A tryptophan near the end of a helix was the most distinctive residue of the site, a helical surface that mixed hydrophobic and charged side chains. The target was an NAD-dependent DNA ligase adenylation domain-containing protein from Eubacteriales, possibly a single domain of it, and the binder was a nanobody. All structures and binding effects described here were computed, not measured.

Target sequence: MKTEEWQEKAAFIDKLRELTDRLNRCRAAYEAHTPLVSDEVYDILFSDLQTLESWLGLRMKNSPTKKGNHLV

Starting nanobody: EVQLVESGGGVVQPGGSLRLSCAASGFTIRSYAMYWYRQAAGIERELIARILGGTLTYYVDSVKGRFTISRDNSENTMYLQMNSLRAEDTGLYYCAKSEYANGPGGERIWGQGTLVTVSS

Computed backbone of the complex, before any changes:
């Protein structure tokens, strides 16, 4: 893997962790009726996490993108 | 069919700014990885920025902090804001899309390029 590709992949792995944690906080806030973001913003971030997981071939154990983890 | 049309290149002095546009047709940019590459004379094209999804960005170190990739899904257009331009930024700038949605595989689909010249 070229140096630029390795650096790029590493940055997106960090983003994967960050986005997973953020979406889990958003889900918890939504369930508590104190949403941190609009439904539209949540859906964009959720879609970005799915894209990133597919692109990297990685998913965290606590990822909100596991089946049945979408907002209703 | 699928088209990518770059614009916004020109001649600018060192320290100046330019904003490049990449107008896309035949597909929805939201669904694909989108890229900016540049090519200086006698050198292979180099990746300088990528946007994946709505907010996922990456930059090569030489442009980080100076260049910003973005996109406007309602206009189906990607942008590259280039600030603090330097002579070494001179080159032909290409936008590109990934062949497949939500994945790095396959070949890039290229635009025709827009020329940026940074010169005193």
């Amino acid at each position: 893997m070229k140096t630029e590709e390795w650096q790029e992949k590493a940055a997106f792995i960090d983003k994967l962790r960050e986005l997973t944690d953020r979406l889990n906080r958003c889900r918890a806030a939504y369930e508590a009726h104190t949403p941190l973001v609009s439904d539209e913003v949540y859906d964009i971030l959720f879609s970005d996490l799915q894209t990133l997981e597919s692109w990297l071939g990685l998913r965290m154990k606590n990822s909100p993108t596991k089946k049945g983890n979408h907002l209703v | 069919e699928v088209q990518l049309v770059e614009s916004g290149g020109g001649v600018v002095q060192p320290g100046g700014s330019l904003r490049l546009s990449c107008a896309a047709s035949g597909f929805t940019i939201r669904s694909y990885a989108m890229y900016w590459y540049r090519q200086a004379a006698g050198i292979e094209r180099e990746l300088i920025a990528r946007i994946l999804g709505g907010t996922l960005t990456y930059y090569v170190d030489s442009v980080k902090g100076r260049f910003t990739i973005s996109r406007d899904n309602s206009e189906n257009t990607m942008y590259l804001q280039m600030n603090s331009l330097r002579a070494e930024d001179t080159g032909l700038y290409y936008c590109a899309k990934s062949e497949y949605a939500n994945g790095p595989g396959g070949e890039r689909i290229w635009g025709q390029g827009t020329l940026v010249t940074v010169s005193s």

In the starting model, the nanobody's CDR2 loop made most of the contacts, reaching target Glu8, Phe12, Asp48 and the tryptophan, Trp55, which CDR3 also touched. Each design was made from, and compared with, the best one so far, called the parent. All replacements were in the nanobody.

## Design 1: Y58F

Tyr58 in CDR2 lay against target Gln7, Glu8, Ala11 and Phe12 and hydrogen-bonded to the Glu8 backbone. For Y58F, predicted binding to the target was steady, and the parent was retained. Phe58 kept only the Ala11 contact, suggesting that the hydroxyl contributed little.

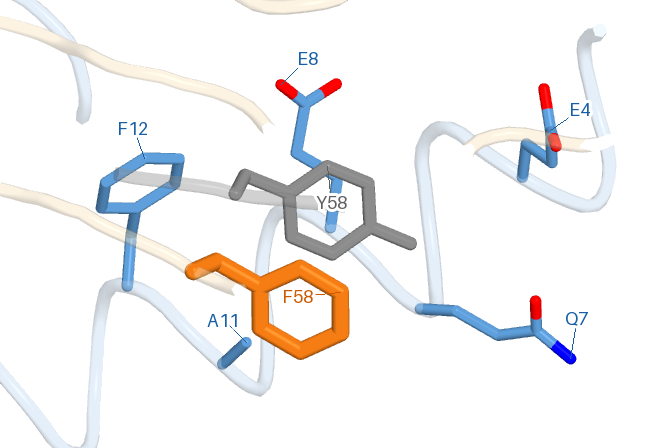
Y58F beside target Gln7, Glu8, Ala11 and Phe12, with the old side chain gray, the new one orange and target residues blue. Each close-up shows one of several predicted models, with close polar atoms joined by dashes; a bond that most other predictions lack is treated as absent in the text.

## Design 2: L56F+G103V

Leu56 in CDR2 sat among target Phe12, Lys15, Asp48 and Leu52, while Gly103 in CDR3 grazed target Trp55. With L56F+G103V introduced, predicted affinity fell. The complex could not be modelled reliably, and the loss could not be assigned to either replacement from this design alone.

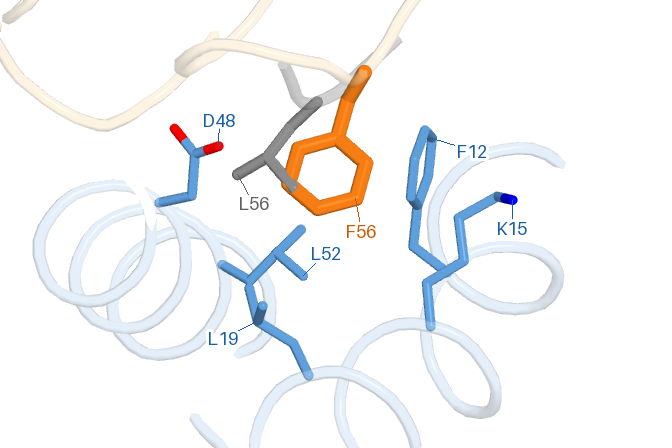
L56F among target Phe12, Lys15, Asp48 and Leu52.

## Design 3: R50M+L52Y

In CDR2, Arg50 formed a salt bridge with target Glu8 and touched Phe12 and Trp55, while nanobody Leu52 met target Thr51 and Trp55. Variant R50M+L52Y was predicted to be a compromised binder. No dependable binding geometry emerged, leaving the lost charge and the added bulk as possible causes.

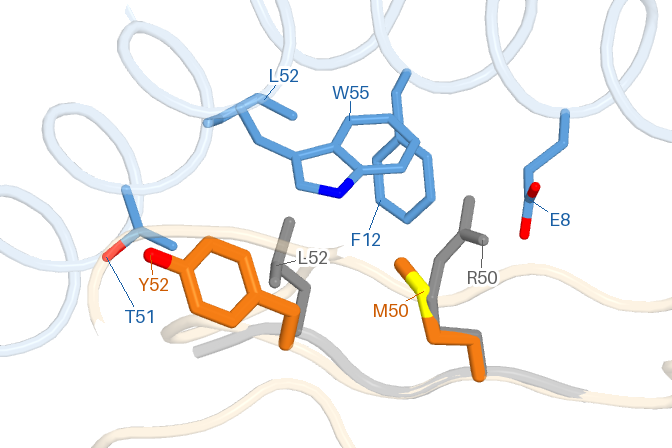
R50M+L52Y laid onto the parent's pose, with target Glu8, Phe12, Thr51 and Trp55.

## Design 4: L56W

L56W put the largest side chain where leucine had contacted target Phe12, Lys15, Asp48 and Leu52. Against the parent, the variant was expected to bind more weakly. Its placement was uncertain, but the indole may have been too large for the space between the target helices.

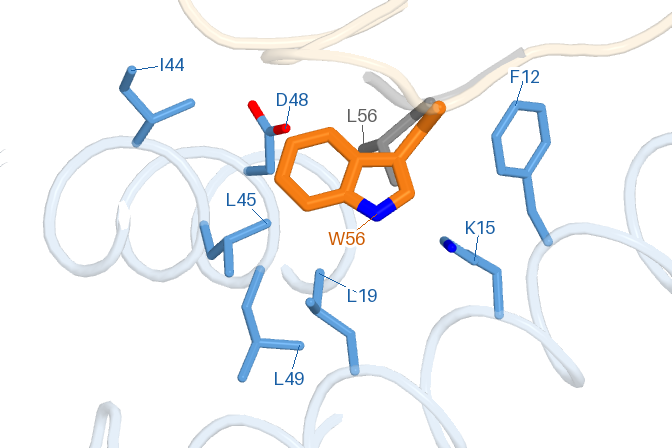
L56W laid onto the parent's pose, with target Phe12, Lys15, Leu19 and Asp48.

## Design 5: I29S+T55G

Ile29 in CDR1 had no consistent target contact, whereas Thr55 in CDR2 hydrogen-bonded to target Asp48 through both backbone and side chain. For I29S+T55G, computed binding was lower, with no reliable model of the complex. Losing the threonine hydroxyl was a plausible cause, although Ser29 could also have unsettled CDR1.

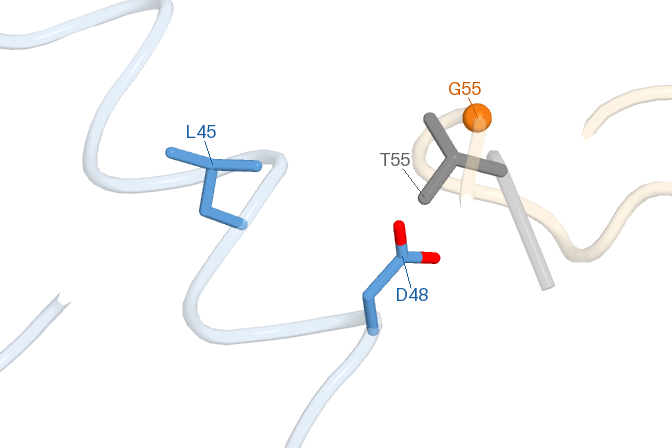
T55G beside target Leu45 and Asp48.

## Design 6: G103A

Gly103 only brushed target Trp55. With G103A introduced, modelled affinity held steady. The Ala103 backbone hydrogen-bonded to Trp55, apparently for little net benefit, and the replacement was not kept.

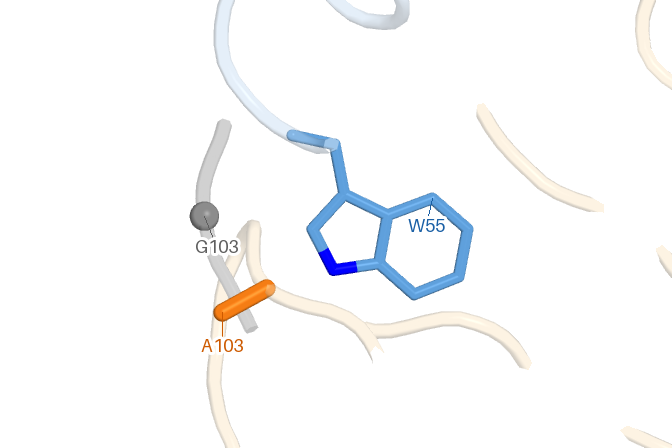
G103A beside target Trp55.

## Design 7: P104Y

Pro104 in CDR3 rested on target Trp55. Variant P104Y behaved computationally as a binder equivalent to the parent, which was retained. Tyr104 could not be placed with confidence, so the contacts did not explain this tolerance.

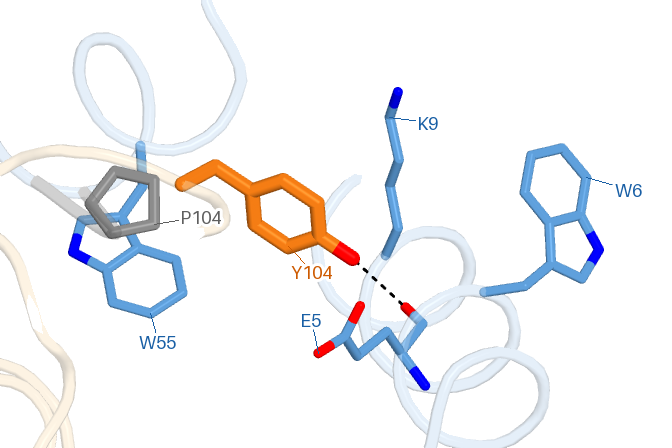
P104Y with target Glu5, Trp6, Lys9 and Trp55.

## Design 8: L56F

L56F alone replaced the leucine lying among target Phe12, Lys15, Asp48 and Leu52. Relative to the parent, the variant was predicted to bind more weakly. Its binding geometry was unresolved, but this replacement could account for the decline in design 2. Together with L56W, it suggested that aromatic rings fitted poorly here.

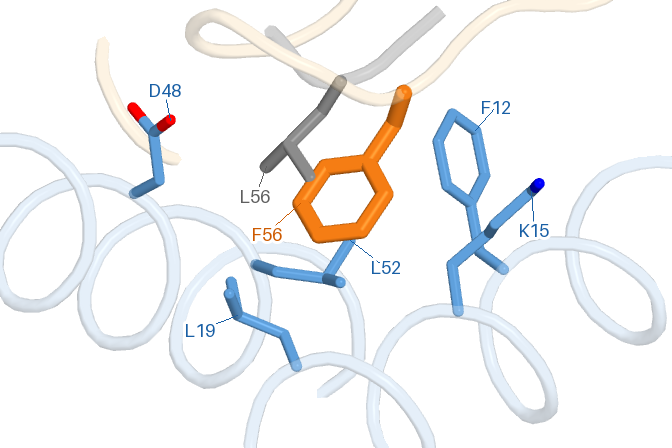
L56F with target Phe12, Lys15, Leu19, Asp48 and Leu52.

## Design 9: R50S

Arg50 paired with target Glu8 and lay against Phe12 and Trp55. For R50S, predicted binding was much higher, and this design became the parent. Ser50 hydrogen-bonded to Glu8, and nanobody framework residue Leu47 gained contact with the same glutamate. A small polar side chain probably let the surfaces fit more closely while still partnering the carboxylate, outweighing the lost salt bridge.

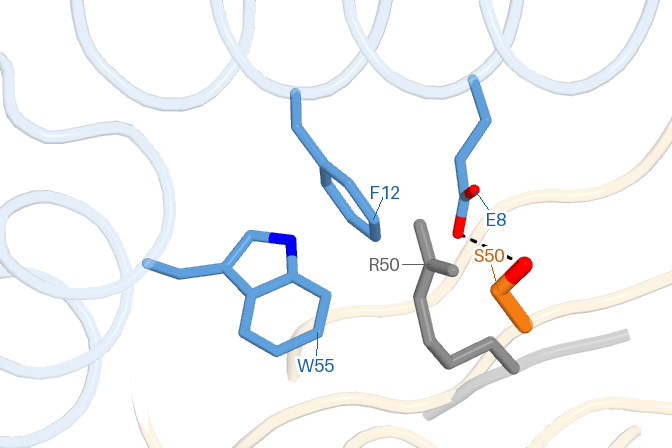
R50S with target Glu8, Phe12 and Trp55.

## Design 10: G54Q+Y58F

Gly54 in CDR2 made a backbone hydrogen bond to target Asp48. Tyr58 still touched target Gln7, Glu8, Ala11 and Phe12, though without its earlier hydrogen bond. With G54Q+Y58F introduced, computed affinity rose, and both replacements were carried forward. Gln54 kept the backbone bond and reached target Ile44, while Phe58 preserved the ring's contacts. The added packing was a plausible source of the gain, but this design did not separate the two replacements.

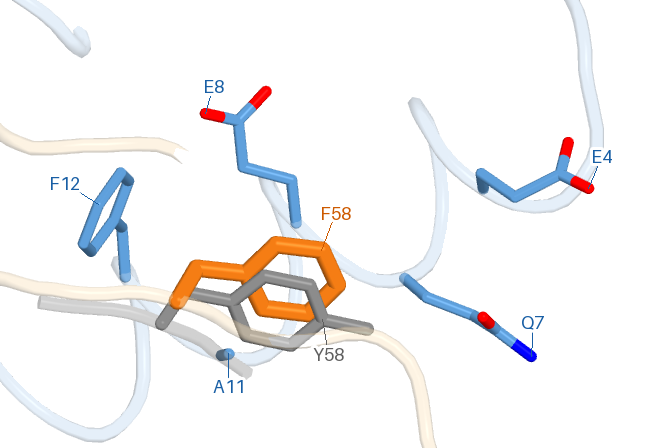
Y58F with target Gln7, Glu8, Ala11 and Phe12.

## Design 11: Q54V+L56Y

Gln54 contacted target Ile44 and Asp48, and Leu56 now rested on target Asp48 and Leu52. Variant Q54V+L56Y was predicted to be a severely compromised binder, and no reliable complex emerged. Another aromatic ring at position 56 fitted the earlier pattern, although the β-branched valine might also have strained the loop.

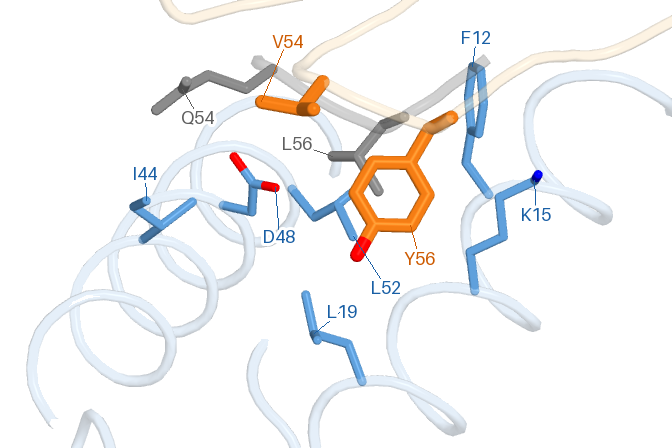
Q54V+L56Y with target Phe12, Ile44, Asp48 and Leu52.

## Design 12: Q54K

Q54K placed a positive charge where glutamine touched target Ile44 and bonded through its backbone to Asp48. Variant and parent were expected to bind about equally, and Gln54 stayed. Lys54 made the same contacts, suggesting that a long side chain mattered more than the group at its tip.

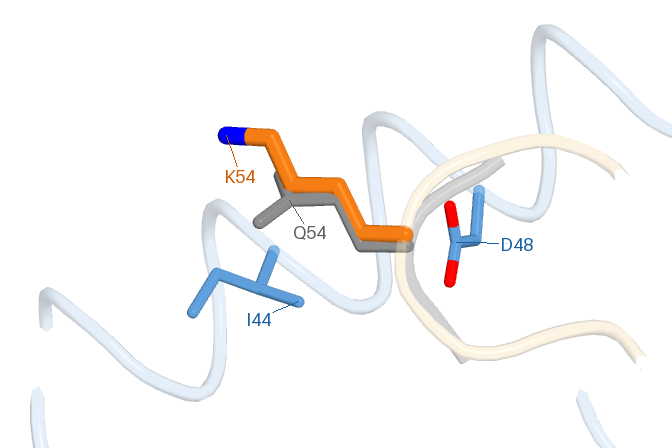
Q54K beside target Ile44 and Asp48.

## Design 13: N102H

Asn102 in CDR3 made glancing contact with target Ser54 and Trp55. For N102H, modelled binding was steady, leaving the parent unchanged. His102 formed a backbone hydrogen bond to Ser54, which perhaps only replaced a bond to water.

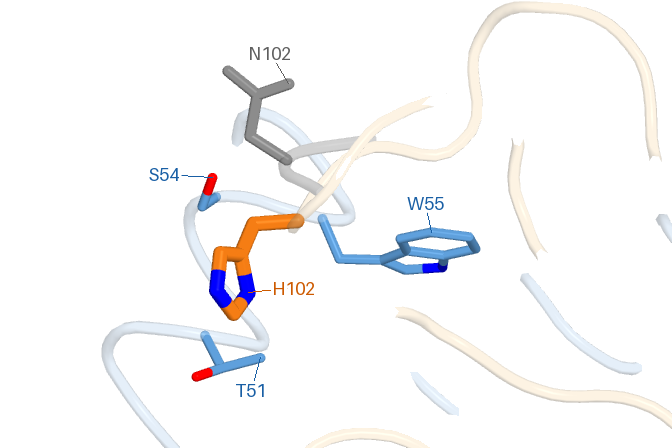
N102H with target Thr51, Ser54 and Trp55.

## Design 14: G103R

Gly103 still lay at the fringe of target Trp55. With G103R introduced, predicted affinity held steady, and glycine was retained. Arg103 made equally little contact, although nanobody Asn102 gained a backbone hydrogen bond to target Ser54. Tolerance of both alanine and arginine suggested a position largely exposed to solvent.

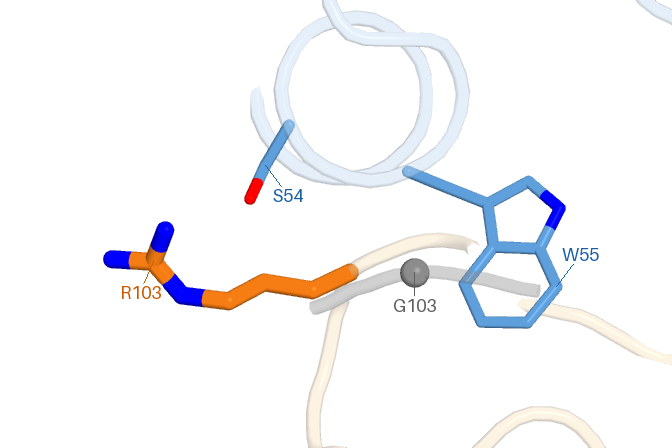
G103R beside target Ser54 and Trp55.

## Design 15: G105D

Gly105 in CDR3 had no persistent contact with the target. Variant G105D was predicted to be a greatly improved binder and became the parent. Asp105 lay against target Trp55, and the surrounding interface shifted. Nanobody Tyr35 hydrogen-bonded to Trp55, Ser50 reached target Phe12, and Arg108 formed a salt bridge with target Glu8. Meanwhile, nanobody Ala33 and Ser98 left Trp55, and nanobody Leu52 left target Thr51. Replacing a flexible glycine may have settled CDR3 into a more favorable arrangement, with benefits beyond the aspartate's own contact.

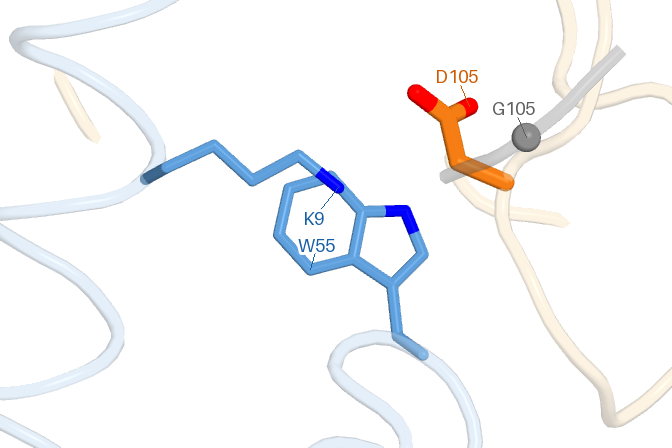
G105D with target Lys9 and Trp55, the old binder laid onto the new pose.

## Design 16: F58L

F58L removed the ring that covered target Gln7, Glu8, Ala11 and Phe12. Against the parent, the variant was computed to bind far more weakly. Leu58 touched target Ala11, Phe12 and Lys15 but no longer Gln7 or Glu8. Nanobody Leu47 also lost Glu8, and Tyr35 switched from target Trp55 to Glu8. A flat ring, whether phenylalanine or tyrosine, probably seated this helix in a way that leucine could not.

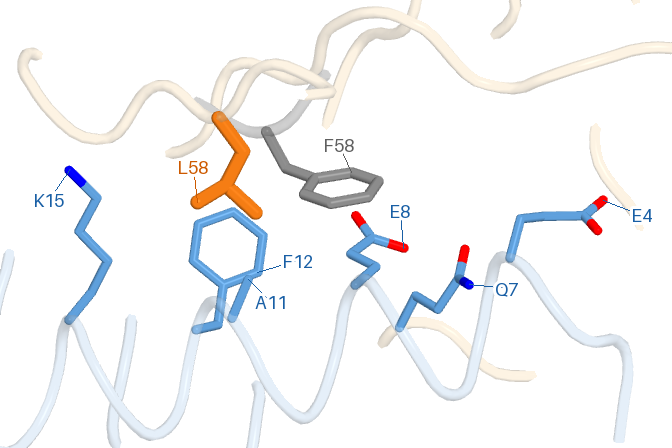
F58L with target Gln7, Glu8, Ala11, Phe12 and Lys15.

## Design 17: Q54G

Gln54 leaned on target Ile44 and bonded through its backbone to Asp48. For the reversion Q54G, predicted binding was lower. Gly54 kept the bond but lost Ile44. Farther away, nanobody Tyr35 and Asp105 lost target Trp55, which Pro104 contacted instead. This single replacement supported a contribution from the glutamine side chain, perhaps in steadying the binder's orientation.

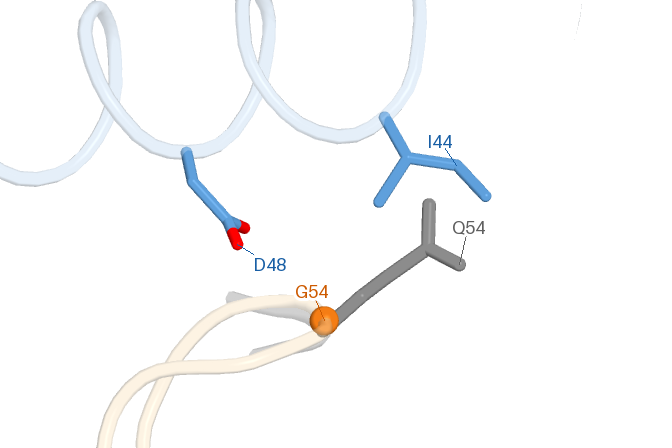
Q54G beside target Ile44 and Asp48.

## Design 18: S50R+L52M

Ser50 hydrogen-bonded to target Glu8 and touched Phe12, while nanobody Leu52 lay against target Phe12 and Trp55. With S50R+L52M introduced, computed affinity fell sharply, and the binder could not be placed reliably. Crowding by the restored arginine would agree with design 9, although the methionine may have contributed.

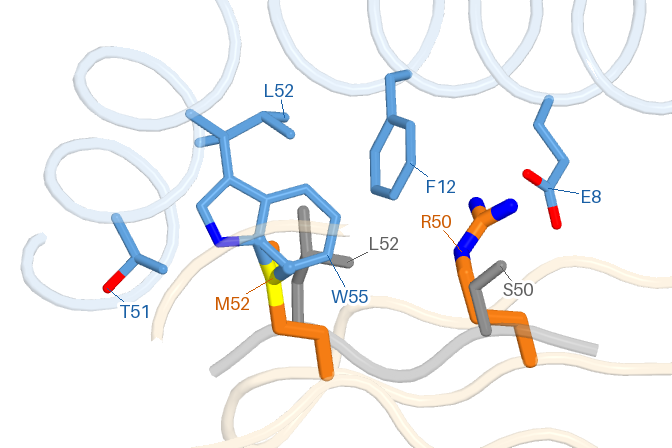
S50R+L52M with target Glu8, Phe12 and Trp55.

## Design 19: G103L+D105I

Gly103 skimmed target Ser54 and Trp55, and Asp105 rested on Trp55. Variant G103L+D105I was predicted to be a compromised binder. Leu103 remained peripheral, and Ile105 made no stable contact. The contacts that nanobody Tyr35, Ser50 and Arg108 had gained in design 15 disappeared, and new packing on target Thr51 and Trp55 apparently did not compensate. Since position 103 had tolerated other residues, loss of Asp105 was the likelier cause, though it was not isolated.

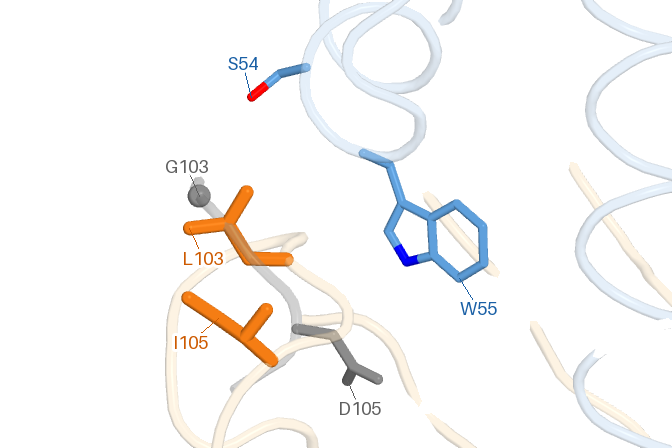
G103L+D105I with target Ser54 and Trp55, the old binder laid onto the new pose.

## The best design and the target's preferences

Design 15, carrying R50S+G54Q+Y58F+G105D, was the best overall. It was predicted to bind far better than the starting nanobody, and its interface was modelled with confidence.

Final nanobody: EVQLVESGGGVVQPGGSLRLSCAASGFTIRSYAMYWYRQAAGIERELIASILGQTLTFYVDSVKGRFTISRDNSENTMYLQMNSLRAEDTGLYYCAKSEYANGPDGERIWGQGTLVTVSS

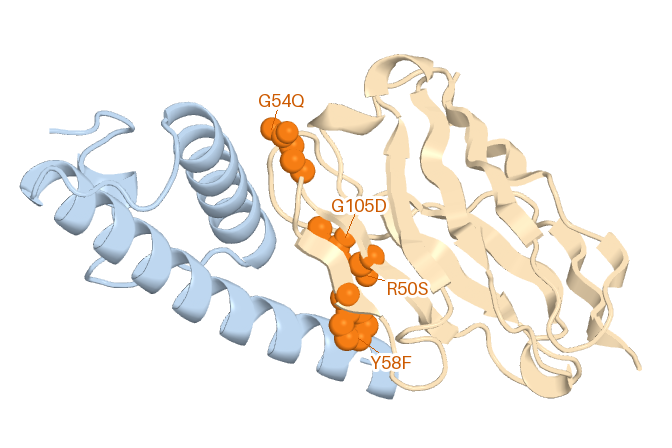
The final complex, with the target pale blue, the binder pale orange and side chains that differ from the start as orange spheres.

In this model, target Glu8 was held by nanobody Leu47, Ser50, Phe58 and Arg108, and target Phe12 by Ser50, Leu52 and Phe58. Target Trp55 met nanobody Tyr35, Leu52 and Asp105, while target Asp48 accepted hydrogen bonds from Thr55 and the Gln54 backbone. The framework also participated, with Tyr37 bonded to target Glu5 and Glu44 paired with target Lys2, although Glu46 lay near the like charge of target Glu4.

The predictions favored a binder with a small polar residue at position 50, a long side chain such as glutamine or lysine at 54, leucine at 56, an aromatic ring at 58 and aspartate at 105. They also supported keeping nanobody Leu52 and Thr55, though these were changed only alongside other residues. Single replacements at 102 to 104 made little difference, even when they added a hydrogen bond. The choices to avoid, by these predictions, were arginine at 50, glycine at 54 or 105, an aromatic ring at 56 and leucine at 58.